# Side-chain replacements in a minibinder against a restriction endonuclease

A histidine sits in a loop of the target, midway along a stretch rich in lysine, glutamate and arginine. The target is a restriction endonuclease, possibly one domain of the enzyme, and the binder is a 94-residue minibinder. No binder here has been made or assayed; all structures and binding effects are predictions.

Target sequence: MADIKQIYIDRLKEIINKSYQILIHKLGNGSLNAQNEASFQLEFAYILKTIGNLYEFNLDDKFHLELESYIKLTEKSPKSRSNQARVDLVAIYKNKDVSVRCAIELKFFKKENHREPNNRYDVFQDLKNLELYKKHEVDFCYFILGTNHAHYYNQEEYSIGTGDFDFRHSKTYQKGKLLKYNTKKPHGGPISLENDYTFYWDSINNLHFLKVEV

Starting binder: QTRRERRARAMRRFMNFMERQYPGFRRRARRNGNNGGFSSAEKDEMQRGYLFVSRFLDEEEEDERDRRRRRDREDDEDLDEEELERLRRRRRRR

This is the structural model for those sequences.
């Protein structure tokens, strides 16, 4: 028996997945350009709003986007006010019966910024944050990454010092695995995630894109 | 481009998005001093829009610093250990 809320969760996922496919083909084929992460975010937001509006089938169906939205973390500590997290996008599908929310984090890595492997660490940190958000105000999450640097997608091997932070095409993360730097000056502390992930990339010309459901 | 020009562009992009979500928004935004013309949702989104514009400007400045840093020196501190070892091997061969 299908849960009524699950029907609308699936609809919101369809909106996001179609919007992602449109975005990556426009960027990869050059009809859109993203100069930085903020541009990537805004172009995605335009497409999301366009596609989401087409899915308002009934008069009371509403698709809504929030840019730079806050998610309130629950009260397991006295730091409730300090437990707000700012998320790049929150997509919301609602009507009189349901309200479904998805948090979306975006990254756009540029080869010329020379920030690998710390960018690889930051991806896993984003996944961990999204796993936390899913426990609070959102029903599911997406992490979406675009890059012009093939190292994240298909580098043959990484060093022992940073090789744990690996989301290359077809690689898996097994839940509970501890990821850490083995370098003198680590960018951040160890990370473990609560879910299994398999990383399937989309490559279109010189751009590479990753979408991960959390 | 100057910071002022970058801010104006980022704000125009955000205002275009606001018009897409809230038809008539630009007309209401041009009205001076009347917050009564905005819904609670519009006011909240405007606040987030200022954060977005700030992020856009900060990101462009950080990208500029990163490009200048790379131009002036080797970027060994950002490479993983394997990339550093390859770079050292190339330098020895030269």
């Amino acid at each position: 028996m299908a849960d009524i809320k699950q029907i609308y969760i699936d609809r919101l996922k369809e909106i996001i997945n179609k919007s992602y496919q449109i975005l990556i083909h426009k960027l990869g084929n050059g009809s859109l350009n993203a100069q930085n992460e903020a541009s990537f975010q805004l172009e995605f937001a335009y497409i999301l709003k366009t596609i989401g509006n087409l899915y308002e089938f009934n008069l009371d169906d509403k698709f809504h986007l929030e840019l730079e939205s806050y998610i309130k973390l629950t009260e397991k500590s006295p730091k409730s006010r300090s437990n707000q997290a700012r998320v790049d996008l929150v997509a919301i599908y609602k009507n009189k019966d349901v309200s479904v929310r998805c948090a979306i984090e975006l990254k756009f890595f540029k080869k010329e910024n020379h920030r690998e492997p710390n960018n690889r660490y930051d991806v896993f940190q984003d996944l961990k944050n999204l796993e936390l958000y899913k426990k609070h105000e959102v029903d599911f999450c997406y992490f979406i990454l675009g890059t012009n640097h093939a190292h994240y997608y298909n580098q043959e091997e990484y060093s022992i010092g940073t090789g744990d932070f690996d989301f290359r095409h077809s690689k898996t993360y097994q839940k509970g695995k501890l990821l850490k730097y083995n370098t003198k000056k680590p960018h951040g502390g160890p990370i473990s995630l609560e879910n299994d992930y398999t990383f399937y990339w989309d490559s279109i010309n010189n751009l590479h894109f990753l979408k991960v459901e959390v | 481009q100057t910071r002022r020009e970058r801010r104006a562009r980022a704000m125009r992009r955000f205002m275009n998005f606001m018009e897409r979500q809230y038809p008539g928004f630009r007309r209401r935004a041009r009205r001076n001093g009347n917050n009564g013309g905005f819904s609670s949702a519009e006011k909240d989104e405007m606040q987030r829009g200022y954060l977005f514009v700030s992020r856009f400007l900060d990101e462009e400045e950080e990208d500029e610093r990163d490009r200048r840093r790379r131009r002036d020196r080797e970027d060994d501190e950002d490479l993983d250990e394997e990339e550093l070892e390859r770079l050292r091997r190339r330098r020895r061969r030269r």

Each round compares a variant with the reference, the best design up to that point. The first reference is the starting binder, which has no reliable modelled placement on the target.

## The binder's first and third helices

Round 1 makes the replacement F56M in binder helix 3, and the predicted effect on binding is unfavorable. A flexible thioether takes the place of a rigid ring, but neither design docks reliably, so contacts cannot explain the loss. F56 stays.

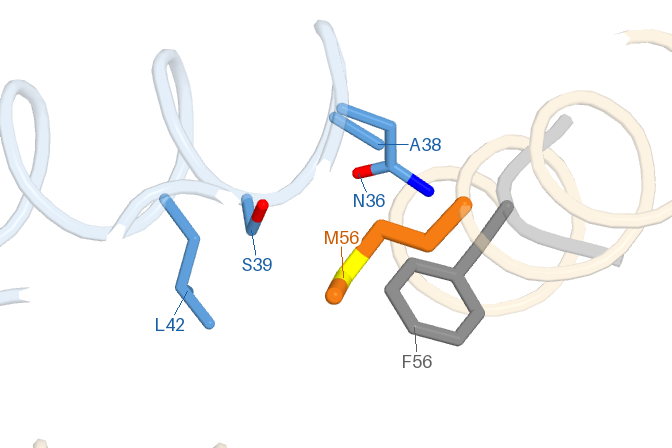
F56M near target N36, A38, S39 and L42, with the old side chain gray, the new one orange and target residues blue. Throughout, dashed lines are the polar contacts of just the one model drawn; some don't hold up in repeat predictions, and the text doesn't count them.

In round 2, L51Q in the same helix gives a binder probably indistinguishable from the reference in predicted affinity. The position turns polar while the binder's placement stays uncertain, which reveals little about its preferences. L51 is retained.

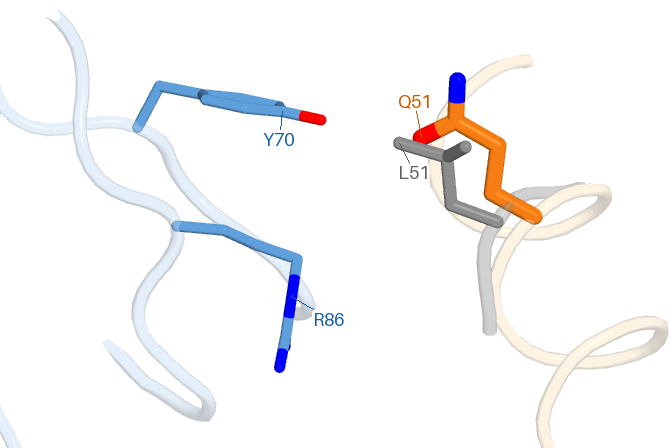
L51Q with target Y70 and R86.

Once F56Y+E59Q is in the sequence, in round 3, affinity is expected to be unchanged. The pair adds a hydroxyl and removes a negative charge on helix 3. There is still no dependable pose to interpret, and neither replacement is kept.

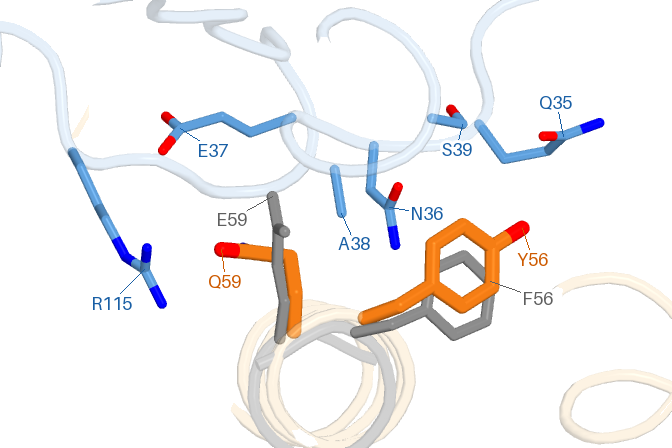
F56Y+E59Q with target Q35, N36, E37, A38, S39 and R115.

Introduced in round 4, D63E loosens modelled binding. This helix 3 side chain keeps its charge and grows by a methylene, but with both designs poorly placed the cause is unknown. D63 remains.

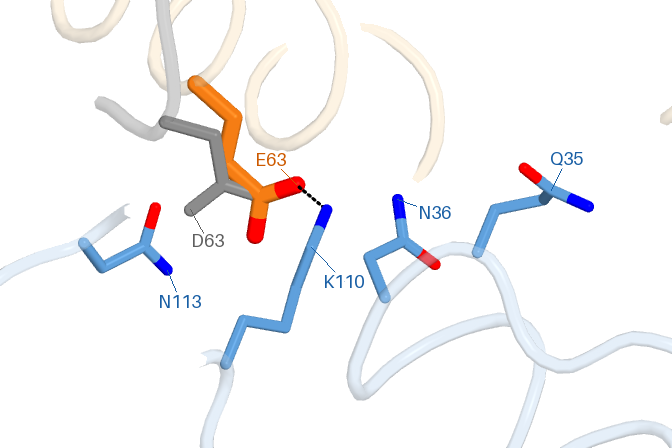
D63E with target Q35, N36, K110 and N113.

Round 5, R9Q in helix 1, leaves an equally good binder by prediction. Q9 makes no consistent contact with the target, which may be why the lost charge matters little. The starting design remains the reference.

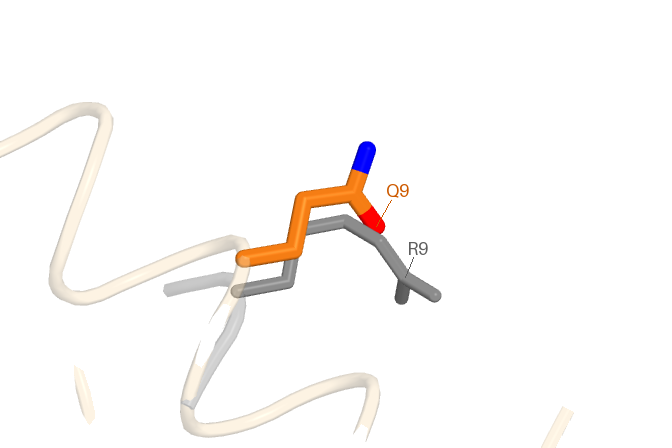
R9Q, with no target residue close enough to be drawn.

## The target's histidine loop and its surroundings

Should the binder carry R70F, as in round 6, its affinity is predicted to rise. R70 belongs to a design without a reliable pose, whereas F70, on helix 3, rests against target H114. A flat aromatic ring plausibly suits the imidazole and may help seat the helix on this loop. The variant becomes the reference.

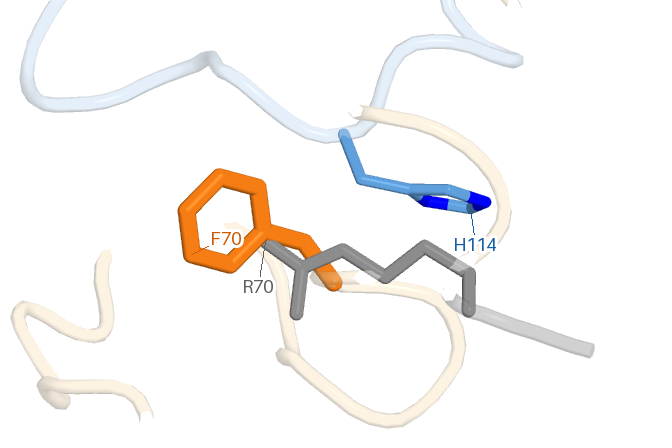
R70F with target H114, the old binder superposed on the new pose.

For R67K in round 7, the computed effect on binding is unfavorable. Binder R67, on helix 3, lies against target E112 and hydrogen-bonds to N113, despite the like charge of K110 nearby. K67 holds no lasting contact, and binder D63 also stops packing on N113. New contacts of binder F17 with L42 and binder E62 with R115 do not compensate. Positive charge alone appears insufficient, so R67 stays.

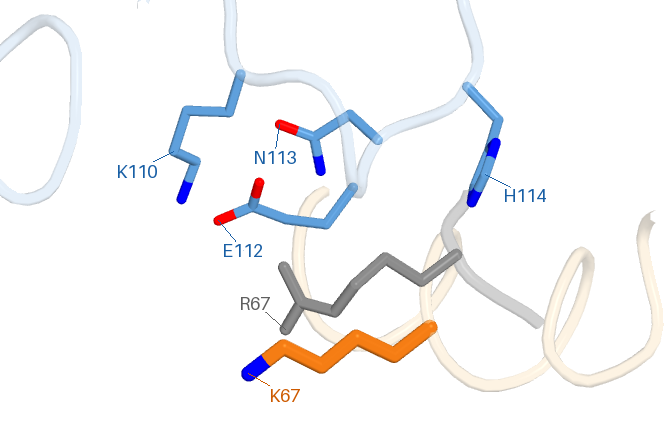
R67K with target K110, E112, N113 and H114.

Round 8 combines F56I+D76N, and the modelled binding is probably looser than the reference's. I56 keeps the contact of F56 with target A38, adding S39 and a backbone hydrogen bond to N36. In a binder loop, D76 forms a salt bridge with target R120, lies against Y158 and hydrogen-bonds to E116, S159 and T162; neutral N76 maintains none of this. Binder R55 also loses its salt bridge to target E37. Removing the carboxylate is a plausible cause, but the two replacements are not separated, and both are dropped.

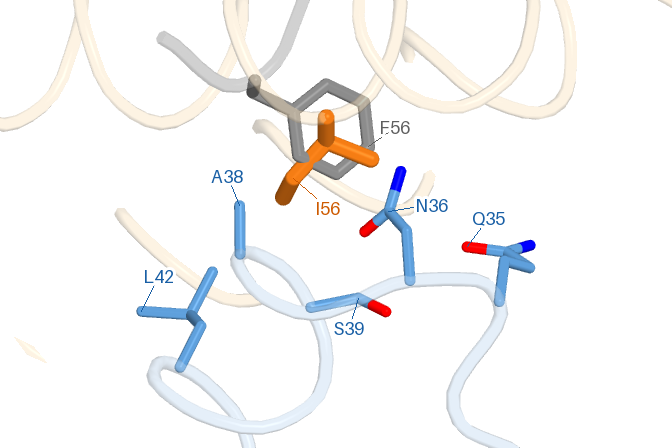
F56I with target Q35, N36, A38, S39 and L42.

Once round 9 puts F14Y into helix 1, predicted affinity is higher. F14 only grazes target L42, while Y14 settles against L67 on a target strand. Elsewhere, binder F56 gains contact with N36 and binder R48 loses a hydrogen bond to the L67 backbone. The hydroxyl has no evident partner, so better placement of the ring on a hydrophobic side chain is the likelier explanation. Y14 joins the reference.

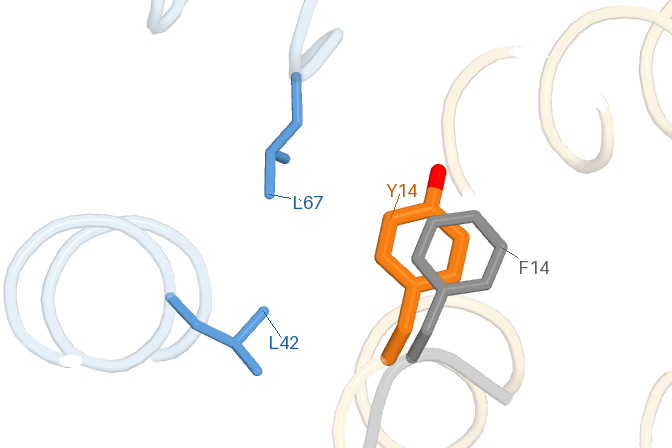
F14Y with target L42 and L67.

Built into helix 3 in round 10, E62Q+F70T greatly loosens predicted binding. Position 62 only brushes target R115 before and after, whereas the small, polar T70 gives up the contact with H114. Farther along the helix, binder R48, L51 and R55 lose packing on target L67, E68 and E37, respectively. The contacts point toward the missing ring, although the lost charge at 62 may contribute. Neither replacement is carried forward.

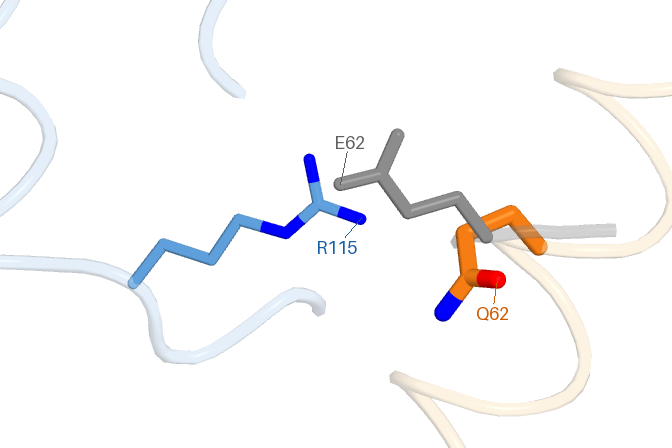
E62Q with target R115.

Round 11 tries F70I alone, which leaves a weaker binder in the prediction. I70 still lies against target H114, but binder F52 loses contact with Q41, and binder D63 its salt bridge to R115. Hydrophobicity seems not to be enough: a branched side chain may hold the helix less well than a flat ring. F70 is kept.

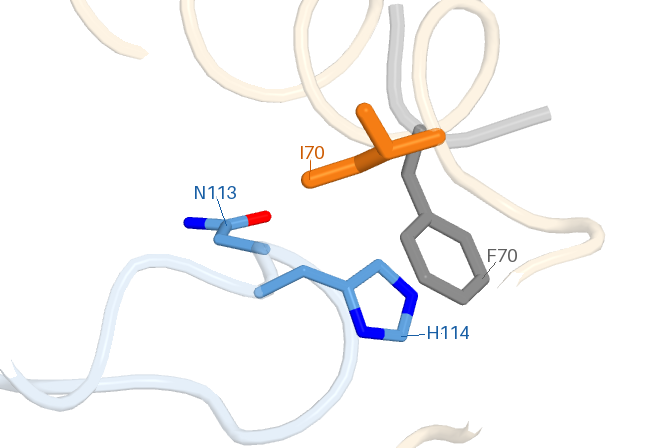
F70I with target N113 and H114.

## The acidic cluster and the charged flanks

Should the binder carry R55K, the helix 3 replacement of round 12, its affinity is expected to rise. K55 keeps the arginine's salt bridges to target E37, E68 and D88 and its hydrogen bond to Q41. Packing on E37 is lost, as is that of binder F56 on N36, so the contacts do not explain the gain. The compact ammonium group may simply fit better among converging carboxylates. K55 enters the reference.

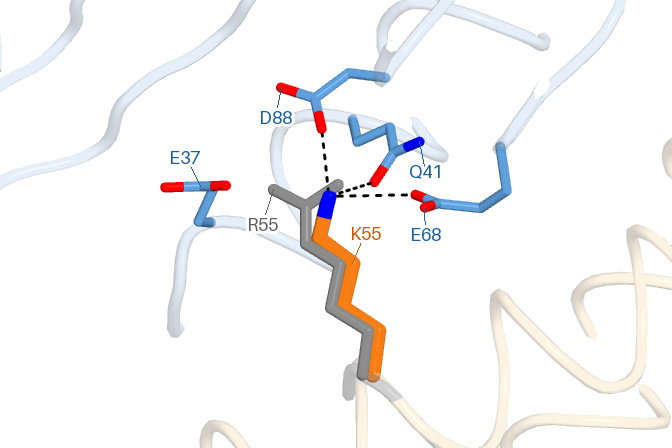
R55K with target E37, Q41, E68 and D88.

In round 13, the predicted effect of L51R on binding is negligible. L51 lies against target E68 and R86. R51 retains both, reaches Y70 and adds backbone-mediated hydrogen bonds with E68 and R86, but it also brings a positive charge next to R86. These effects may cancel, and L51 stays.

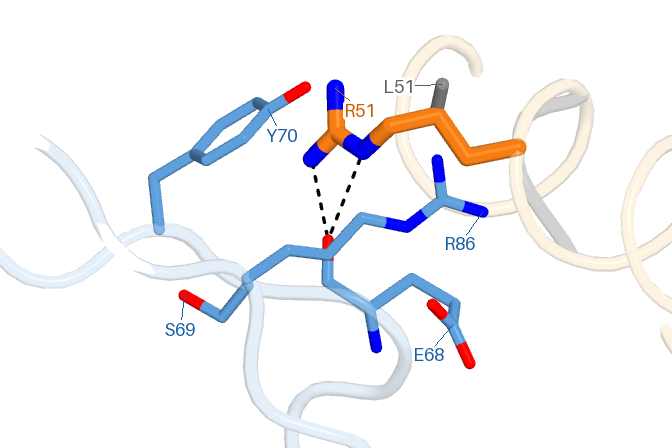
L51R with target E68, S69, Y70 and R86.

R67L, in round 14, probably binds more loosely than the reference, as modelled. Leucine scarcely reaches target E112 and cannot supply the side-chain hydrogen bond to N113. The pose shifts, and, as with lysine, binder D63 stops packing on N113 while binder E62 pairs with R115. Together, the two variants suggest that this site needs arginine's reach and guanidinium group. R67 is again retained.

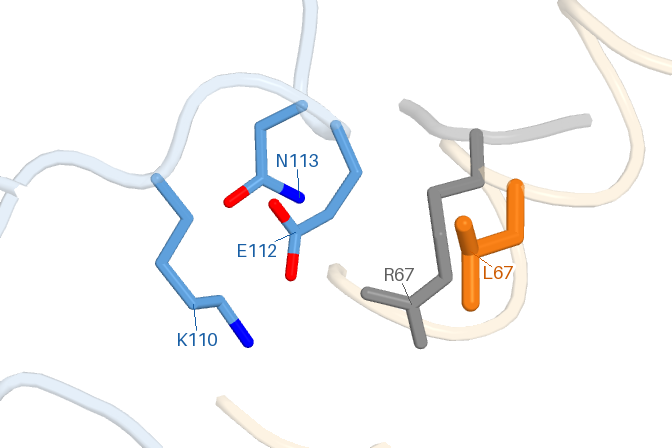
R67L with target K110, E112 and N113.

Once D66R is in helix 3, in round 15, computed affinity is essentially unchanged. Both side chains lie against target R115, although the arginine sets like charges together. The binder shifts: its D80 gains contacts with target S159 and T162, while its R20 loses packing on Y46 and its D63 the salt bridge to K110. The rearrangement may absorb the charge reversal. D66 remains.

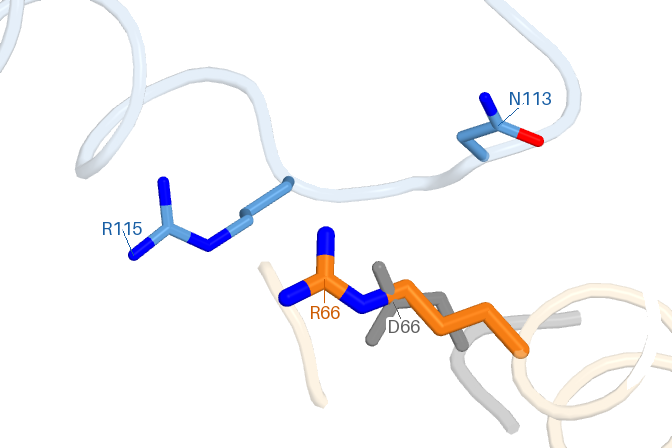
D66R with target N113 and R115.

## The Y46 helix and the edges of the site

Introduced together in round 16, R20F+E45D tightens predicted binding. In helix 1, R20 lies on target Y46 and hydrogen-bonds to Y46 and T50; F20 trades those bonds for packing across Y46, K49 and T50. In helix 3, E45 only skims target residues H64 to L67, whereas the shorter D45 hydrogen-bonds to H64. The pose shifts, giving binder F17 contacts with L42 and Y46 and binder Y22 a hydrogen bond to H64, while binder E59 escapes the like charge of E37. Broader hydrophobic cover and a better-placed carboxylate could both help, and neither is tested alone. Both pass into the reference.

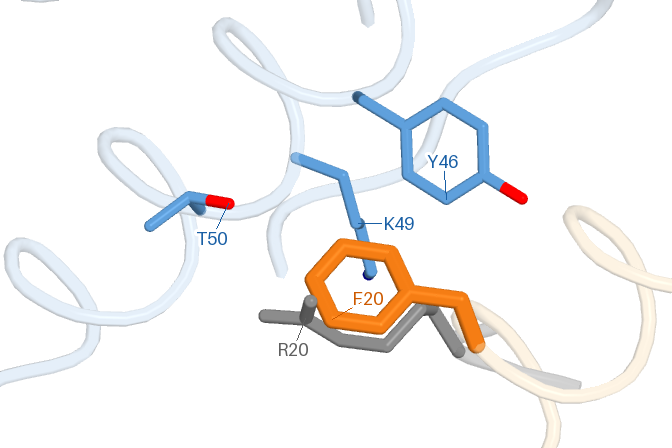
R20F with target Y46, K49 and T50.

Round 17, E77S in a binder loop, leaves an equally good binder by computation. E77 hydrogen-bonds to target S159, while S77 merely brushes K185. That peripheral bond apparently contributes little, and the reference keeps E77.

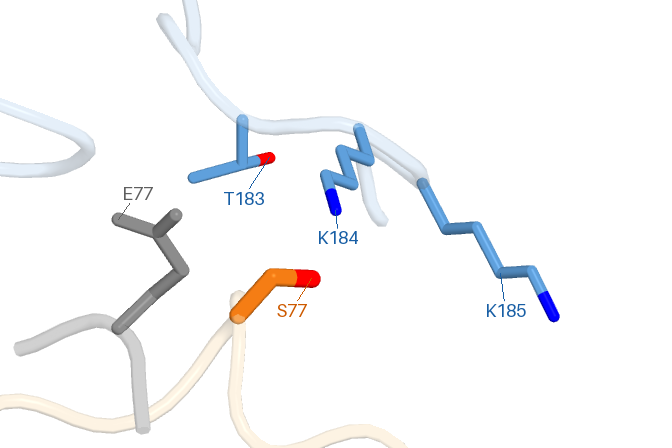
E77S with target T183, K184 and K185, the old binder superposed on the new pose.

Should the binder carry F56Y alone, as in round 18, its predicted affinity holds steady. Either ring rests on target A38, and the hydroxyl finds no partner. This agrees with the neutral result of round 3, and F56 is retained.

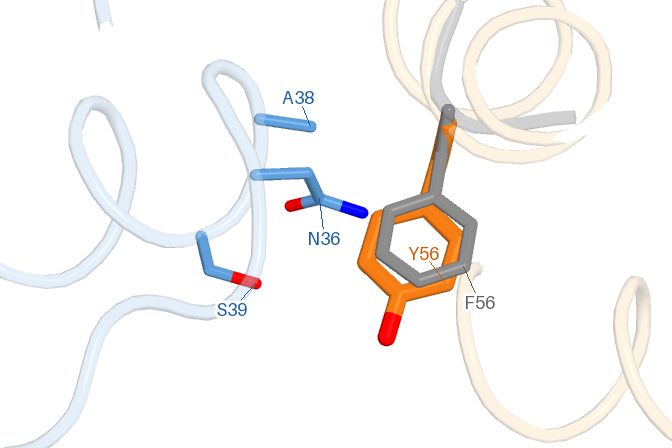
F56Y with target N36, A38 and S39.

## The interface as a whole

The best design is the round 16 reference, carrying F14Y+R20F+E45D+R55K+R70F. It is predicted to bind far better than the starting design, with a confidently modelled interface.

Final binder: QTRRERRARAMRRYMNFMEFQYPGFRRRARRNGNNGGFSSAEKDDMQRGYLFVSKFLDEEEEDERDRRRFRDREDDEDLDEEELERLRRRRRRR

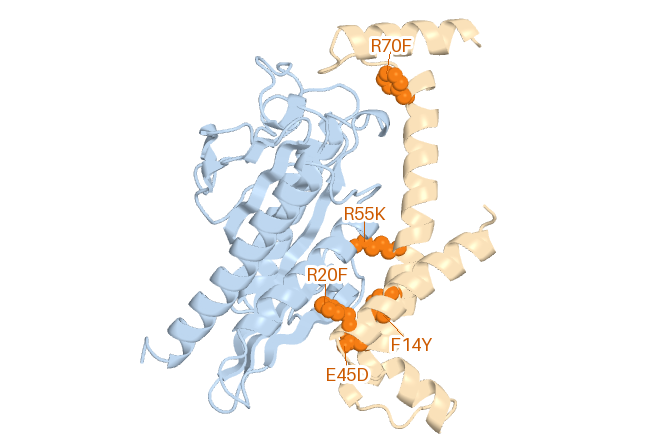
The final complex, with the target pale blue, the binder pale orange and side chains that differ from the start shown as orange spheres.

The predictions favor aromatic cover, from binder Y14, F17 and F20, for the surface around target L42, Y46 and L67. Binder D45 hydrogen-bonds to the adjacent target H64, though support for D45 and F20 applies only to the pair. Along helix 3, they favor lysine at 55 for the target's E37, E68 and D88 cluster, arginine at 67 for E112 and N113, and phenylalanine at 70 for H114. Position 56 accepts phenylalanine or tyrosine over target A38.

Binder carboxylates complement the target's basic residues, with D63 meeting K110 and D80 and E82 meeting K111. Target R120 pairs with binder D78 in the final model and with D76 earlier, which suggests keeping that binder loop acidic. Positions 9, 51, 66 and 77 tolerate the replacements tried, without predicted gain.

The predictions argue against non-aromatic residues at 70 and against lysine or leucine at 67. They also disfavor methionine at 56 and glutamate at 63, although those two results come from designs without a reliable pose.